Mutational analysis of a nanobody designed against a bacterial monooxygenase

The target is an antibiotic biosynthesis monooxygenase from Gammaproteobacteria, or possibly one domain of it: MLAVNVRFYVKPCEEDAVEERMKVFASECIDNEPGTNLYTVIKDKDGLGTIEIYEDMDAFRAHGVTPHHD

The starting binder is a nanobody (VHH): QVQLQESGGGLVQAGGSLRLSCAASGNISSILISGWYRQAPGKERELVASISSLGYIYYADSVKGRFTISRDNAKNTVYLQMNSLKPEDTAVYYCAALSARPIGGGGNEYDVSFYWGQGTQVTVSS

The site combines a target strand, N5 to Y9, with a helical surface that includes E14, V18, R21, F25 and E28. The binder's CDR3 pairs with the strand through backbone hydrogen bonds and reaches the near end of the helical surface, while CDR1 and CDR2 gather around target F25. Residues are numbered sequentially along each chain, without an antibody numbering scheme.

All structures and outcomes here are computed, and none has been tested experimentally. Each candidate carries mutations in the binder and is compared with the current lead, initially the starting nanobody.

1. With E109Q and D111F, predicted binding is essentially unchanged, and neither mutation is kept. Glutamine preserves the glutamate's hydrogen bond and packing with target Y9, suggesting that this contact needs no negative charge. F111 rests against the same tyrosine, which the aspartate only grazed, but binder V112 loses its contact with target V10.

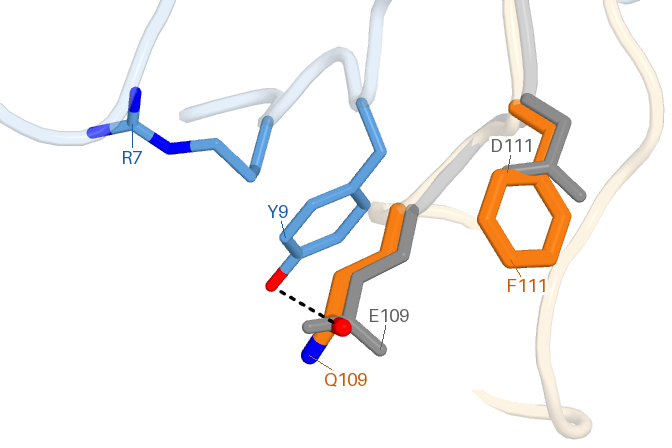
E109Q and D111F beside target R7 and Y9, with old side chains in gray, new ones in orange and target residues in blue. Each close-up shows one of several predicted models, with close polar atoms joined by dashes; the text goes by what most predictions agree on, which may be fewer bonds.

2. The candidate with I33K and I103T ranks far lower and is discarded. In the current lead, I33 lies against target R21 and F25, and I103 against target Y9; the mutant cannot be placed reliably. A lysine beside the positive R21 may be repelled, although the smaller, more polar threonine could also be responsible.

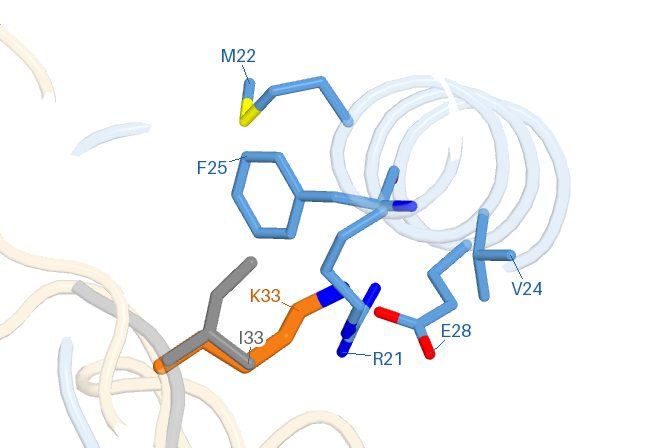
I33K, overlaid on the earlier design's pose, near target R21, F25 and E28.

3. I33E and E109R together improve predicted binding, and this candidate becomes the current lead. Binder E33 exchanges the isoleucine's packing for a salt bridge with target R21, while R109 still lies against target Y9 without the former hydrogen bond. Binder L54 and Y56 give up some packing. Charge complementarity with R21 is a plausible source of the gain, but the two mutations are not separated.

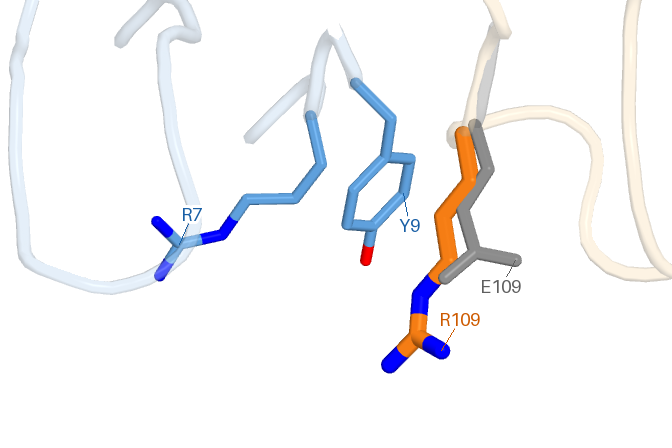
E109R beside target R7 and Y9.

4. Introducing A100N and N108S reduces predicted binding, so both are dropped. Position 100 has no stable contact with the target as either residue, and serine at 108 retains the backbone hydrogen bond to target R7. The contacts do not account for the decline.

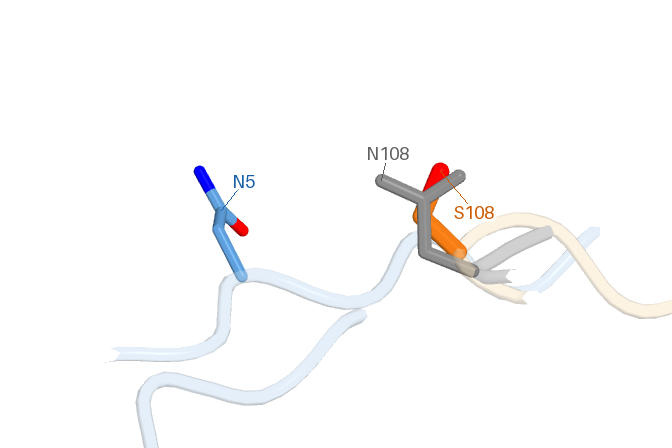
N108S beside target N5.

5. S29G combined with F114E comes out far behind in the prediction and is not retained. Binder S29 only brushes target T66, whereas F114 lies across target E14, A17, V18 and R21. No dependable binding mode emerges for the mutant. Placing a carboxylate on a partly nonpolar patch, next to the acidic E14, is the likelier cause, though glycine may also loosen CDR1.

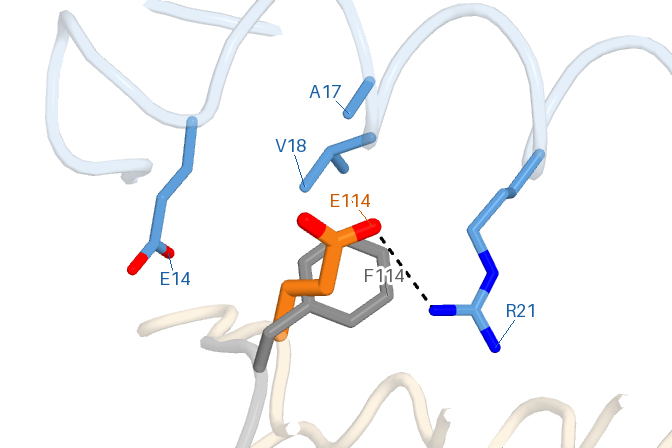
F114E among target E14, A17, V18 and R21.

6. The pair L54R and F114L ranks lower, and the current lead stands. R54 keeps the leucine's contact with target F25, adds packing and a hydrogen bond with target H63, and forms a salt bridge with target E33. L114 retains the backbone hydrogen bond to target E14 but loses the ring's packing along the helix. That loss may outweigh the new polar contacts, even with binder L98 now reaching target V18.

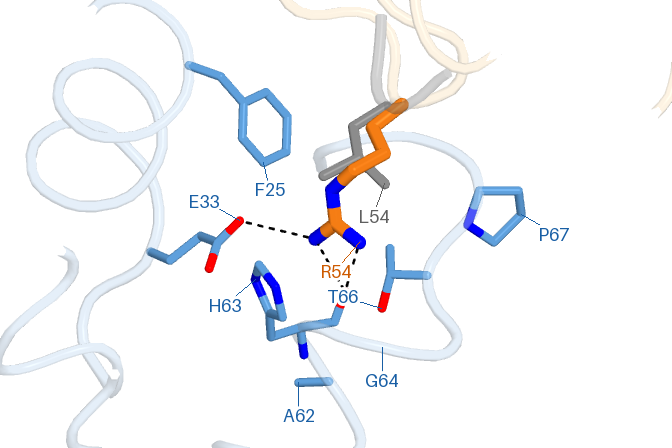
L54R near target F25, E33 and H63.

7. With L32K and E33Y, predicted binding is greatly reduced, and the candidate is set aside. Its position on the target is uncertain. Binder L32 had only a marginal contact with target V65, but the tyrosine removes the acid that paired with target R21. Since an uncharged isoleucine served at position 33 originally, the tyrosine's bulk or the added positive charge probably contributes as well.

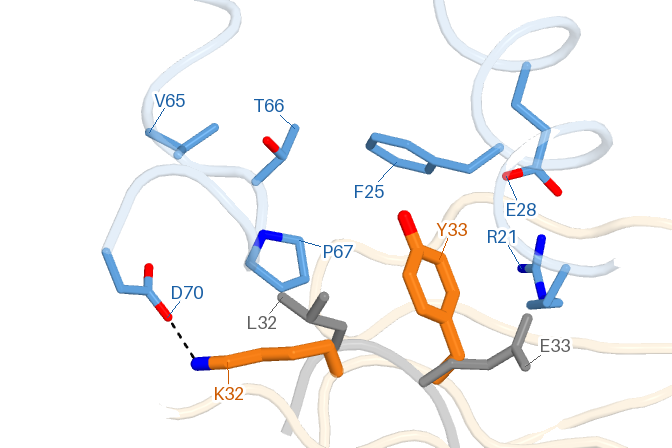
E33Y and L32K near target R21, F25, E28 and V65.

8. P102D with S113T comes out ahead in the prediction, and both mutations are carried forward. T113 forms a hydrogen bond to target E14, which the serine scarcely reached, while the backbone bond from binder F114 to E14 disappears. Threonine's branched side chain may hold its hydroxyl in a better orientation. D102 just reaches target H68, where proline had no stable contact, and may share in the gain.

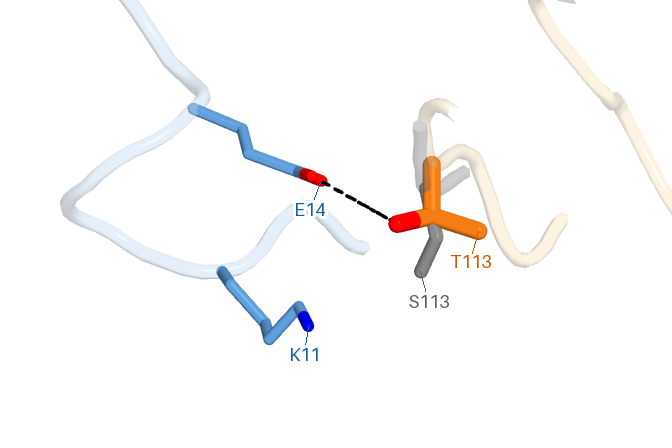
S113T beside target K11 and E14.

9. Shortening two leucines, through L32V and L54V, leaves predicted binding about the same, and the current lead is retained. V32 loses the packing against target M22, F25 and P67. V54 only skims target F25 and G64, where leucine rested on F25 and T66. Binder F114 regains its backbone bond to target E14, which may compensate, but neither leucine appears essential.

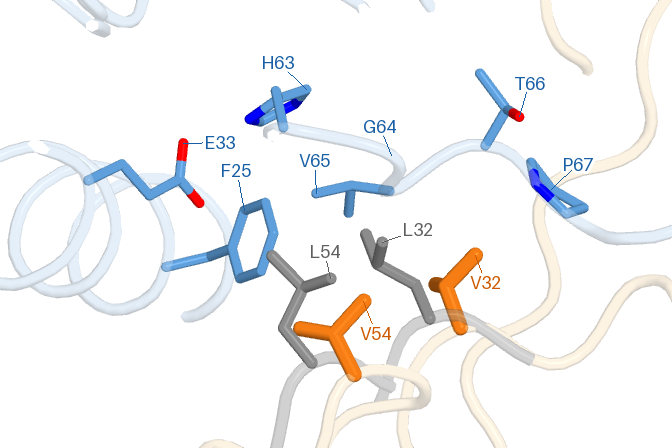
L54V and L32V near target F25, G64, T66 and P67.

10. The candidate bearing R109E and D111P ranks far lower and goes no further. E109 lies against target R7 as well as Y9, and P111, like the aspartate, hardly meets Y9. Binder I103 loses target Y9 and binder Y110 loses target F8, although CDR2 gains contacts with target E28 and H68. Glutamate occupied position 109 at the start, so proline is the stronger suspect: its constrained backbone may distort the segment that pairs with the target strand.

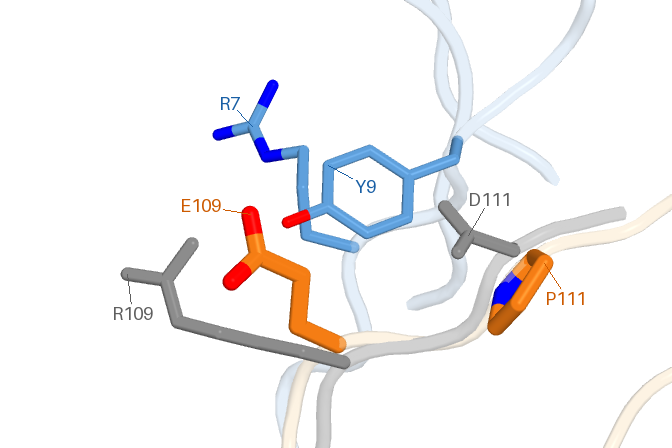
R109E and D111P beside target R7 and Y9.

11. Predicted binding is reduced by Y58Q and F114V, and neither is adopted. Q58 makes a hydrogen bond to target E28, replacing the tyrosine's faint contact with target R21. V114 forms a backbone bond to target E14 but loses the phenylalanine's packing. As with leucine, a smaller aliphatic side chain seems unable to cover this part of the helix.

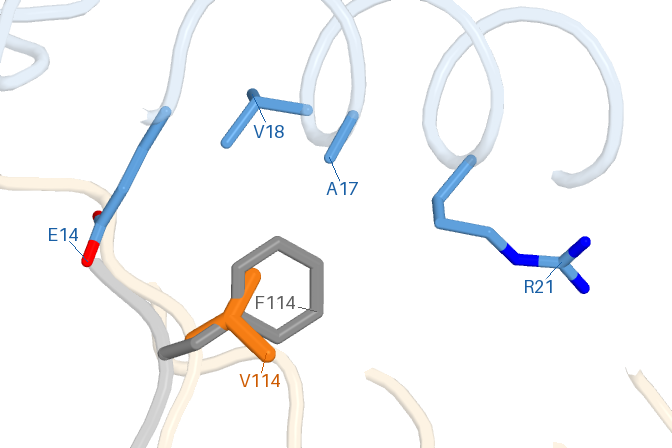
F114V among target E14, A17, V18 and R21.

12. I31L together with T113N falls behind in the prediction, leaving the current lead in place. L31 loses the isoleucine's slight contact with target P67. N113 only grazes target K11 and E14, without the threonine's hydrogen bond, which may explain the decline. The picture is mixed elsewhere: binder L32 leaves target M22, while binder L54, V112 and F114 gain contacts.

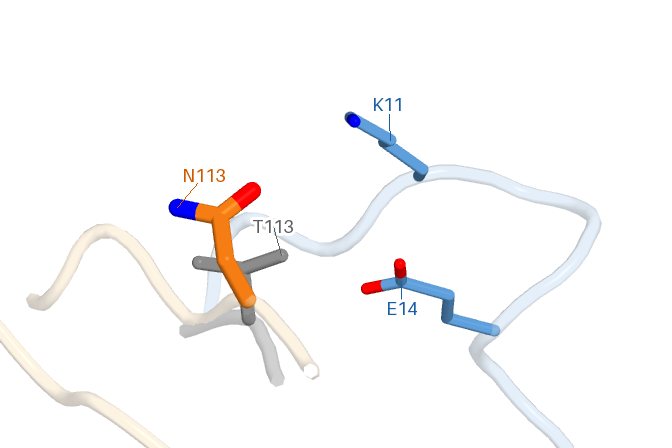
T113N beside target K11 and E14.

13. Two aromatic substitutions, Y56F and F114W, yield a candidate that ranks lower and is not kept. Lacking the hydroxyl, F56 cannot hydrogen bond to target E33, and it also loses target F25 while staying against E28, C29 and N32. W114 contacts target E14 and R21 but no longer the nonpolar A17 and V18, suggesting that the larger ring fits less well. Either loss could matter.

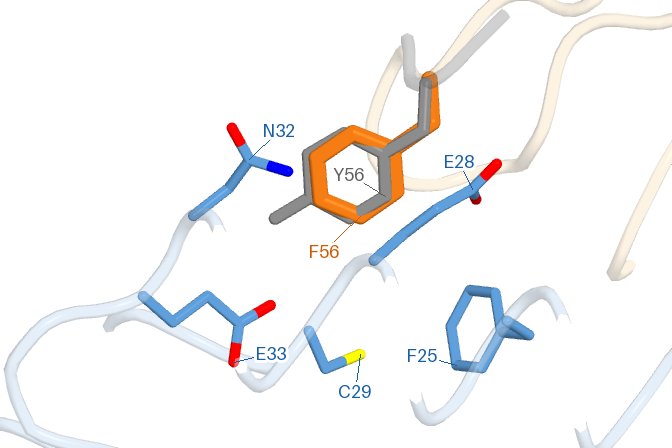
Y56F among target F25, E28, C29, N32 and E33.

14. S52T and D111H make no appreciable difference to predicted binding, so the current lead stays. Threonine sits against target F25 as serine did. H111 packs more fully on target Y9 than the aspartate, while binder L32 loses target M22. As in the first candidate, a ring at position 111 adds contact without an evident benefit.

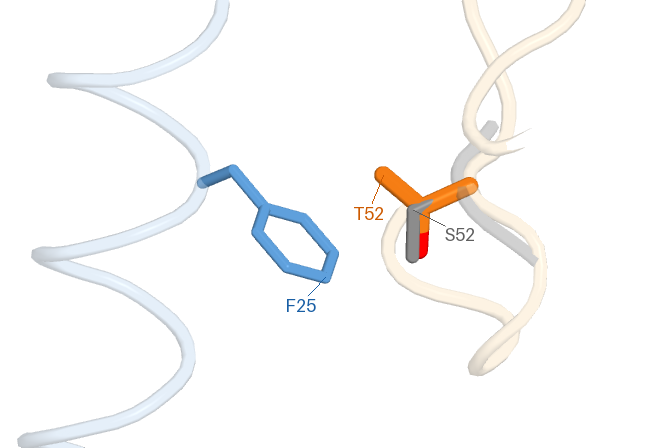
S52T beside target F25.

15. The combination of L32Q and Y58R ranks higher and becomes the current lead. Where tyrosine barely reached target R21, R58 lies along target V24 and forms a salt bridge with target E28; arginine offers both a nonpolar stem and a charged tip. Q32 gives up the leucine's packing on target M22, F25 and P67. Binder L54 recovers target H63, and binder F114 its backbone bond to target E14. The arginine is the likelier contributor, though it is never tested alone.

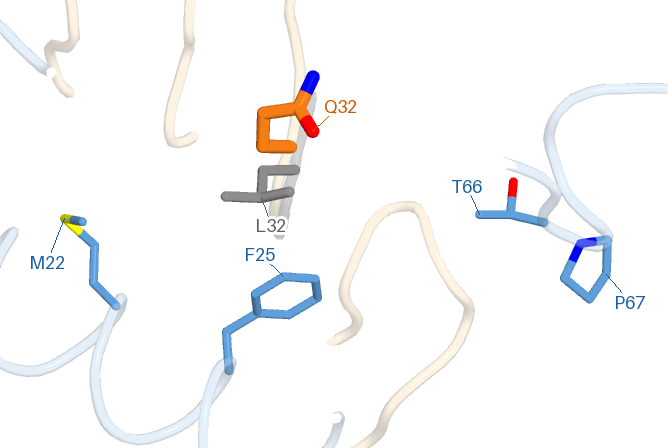
L32Q near target M22, F25, T66 and P67.

16. When Y56F is paired with D111R, predicted binding is reduced and both are discarded. F56 loses the hydrogen bond to target E33 and the packing on target C29 and E33. R111 gains packing on target Y9, but binder F114 loses target R21. Because earlier candidates tolerate phenylalanine or histidine at 111, the missing hydroxyl is the more probable cause.

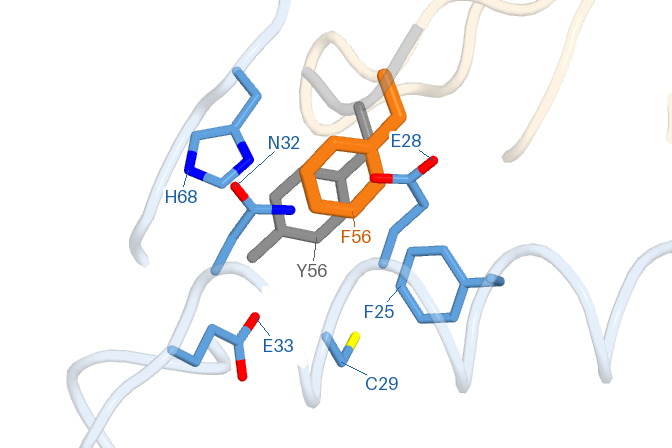
Y56F near target F25, E28, C29, N32, E33 and H68.

17. Y56F with T113S comes out behind in the prediction, and the current lead is unchanged. F56 again parts from target C29 and E33, and binder L54 loses target H63. S113 has a hydroxyl yet fails to reproduce the threonine's hydrogen bond to target E14. A polar contact is thus lost at each end of the site, and their effects cannot be separated.

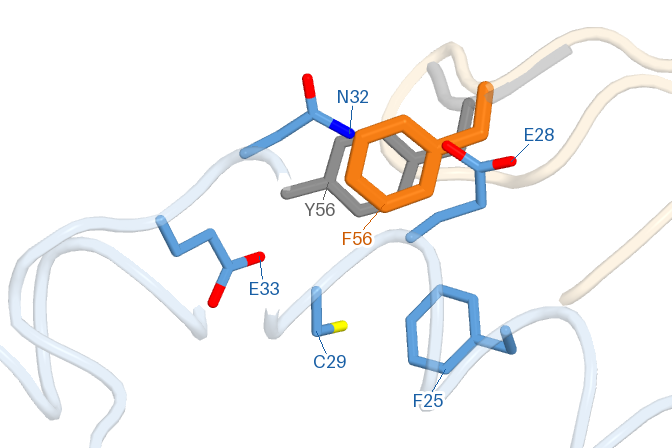
Y56F with target F25, E28, C29, N32 and E33.

18. The candidate carrying Y56F and Y110R ranks lower and is not taken forward. R110 preserves the tyrosine's strand pairing and its packing on target V6 and F8, adding hydrogen bonds to target Y39 and H69 and a salt bridge with target E52. Binder Q32 and S52 also gain contacts. F56, however, loses target F25, C29 and E33. Every candidate containing Y56F falls behind, so the merit of R110 itself remains open.

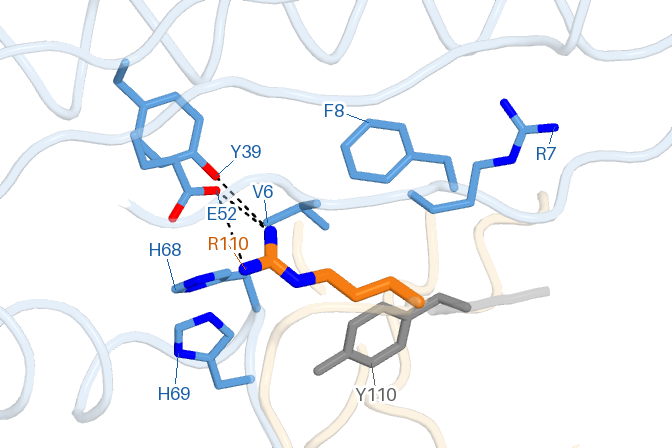
Y110R among target V6, F8, Y39, E52 and H69.

The best design overall is candidate 15, which carries L32Q, I33E, Y58R, P102D, E109R and S113T: QVQLQESGGGLVQAGGSLRLSCAASGNISSIQESGWYRQAPGKERELVASISSLGYIRYADSVKGRFTISRDNAKNTVYLQMNSLKPEDTAVYYCAALSARDIGGGGNRYDVTFYWGQGTQVTVSS

It ranks far above the starting nanobody in predicted binding, although confidence in its modelled interface is only moderate.

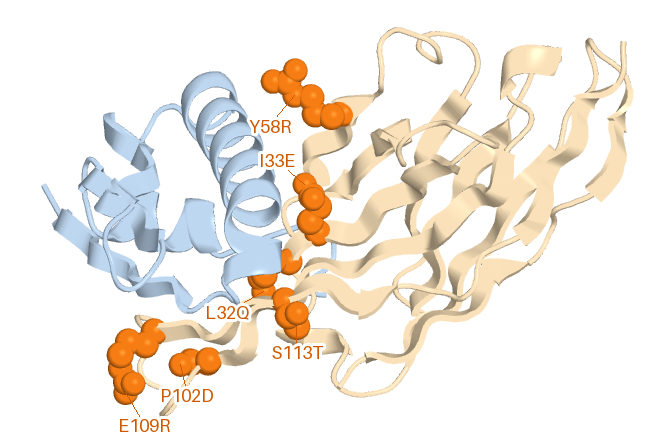
The whole final complex, with the target in pale blue, the binder in pale orange and side chains that differ from the start as orange spheres.

The predictions favor a binder that pairs with the target strand and complements both the charges and the nonpolar patches of the helix. Along the strand, binder N108, Y110 and V112 supply backbone hydrogen bonds to target R7 and Y9, with Y110 and V112 also covering target F8. On the helix, the preferred residues are phenylalanine at binder 114, over target A17 and V18, and threonine at 113, bonded to target E14. An acid at binder 33 suits target R21, and arginine at 58 suits target V24 and E28. Tyrosine at 56 provides a ring for the surface around target F25 and a hydroxyl for target E33. Binder positions 32, 52, 54, 109 and 111 appear more permissive.

The predictions disfavor replacing binder F114 with a smaller, larger or acidic residue, removing the hydroxyl of Y56, placing lysine or tyrosine at 33, and introducing proline into the paired segment of CDR3. Because all mutations were made in pairs, these preferences are inferences, best supported at positions 56 and 114, where the pattern recurs with different partners.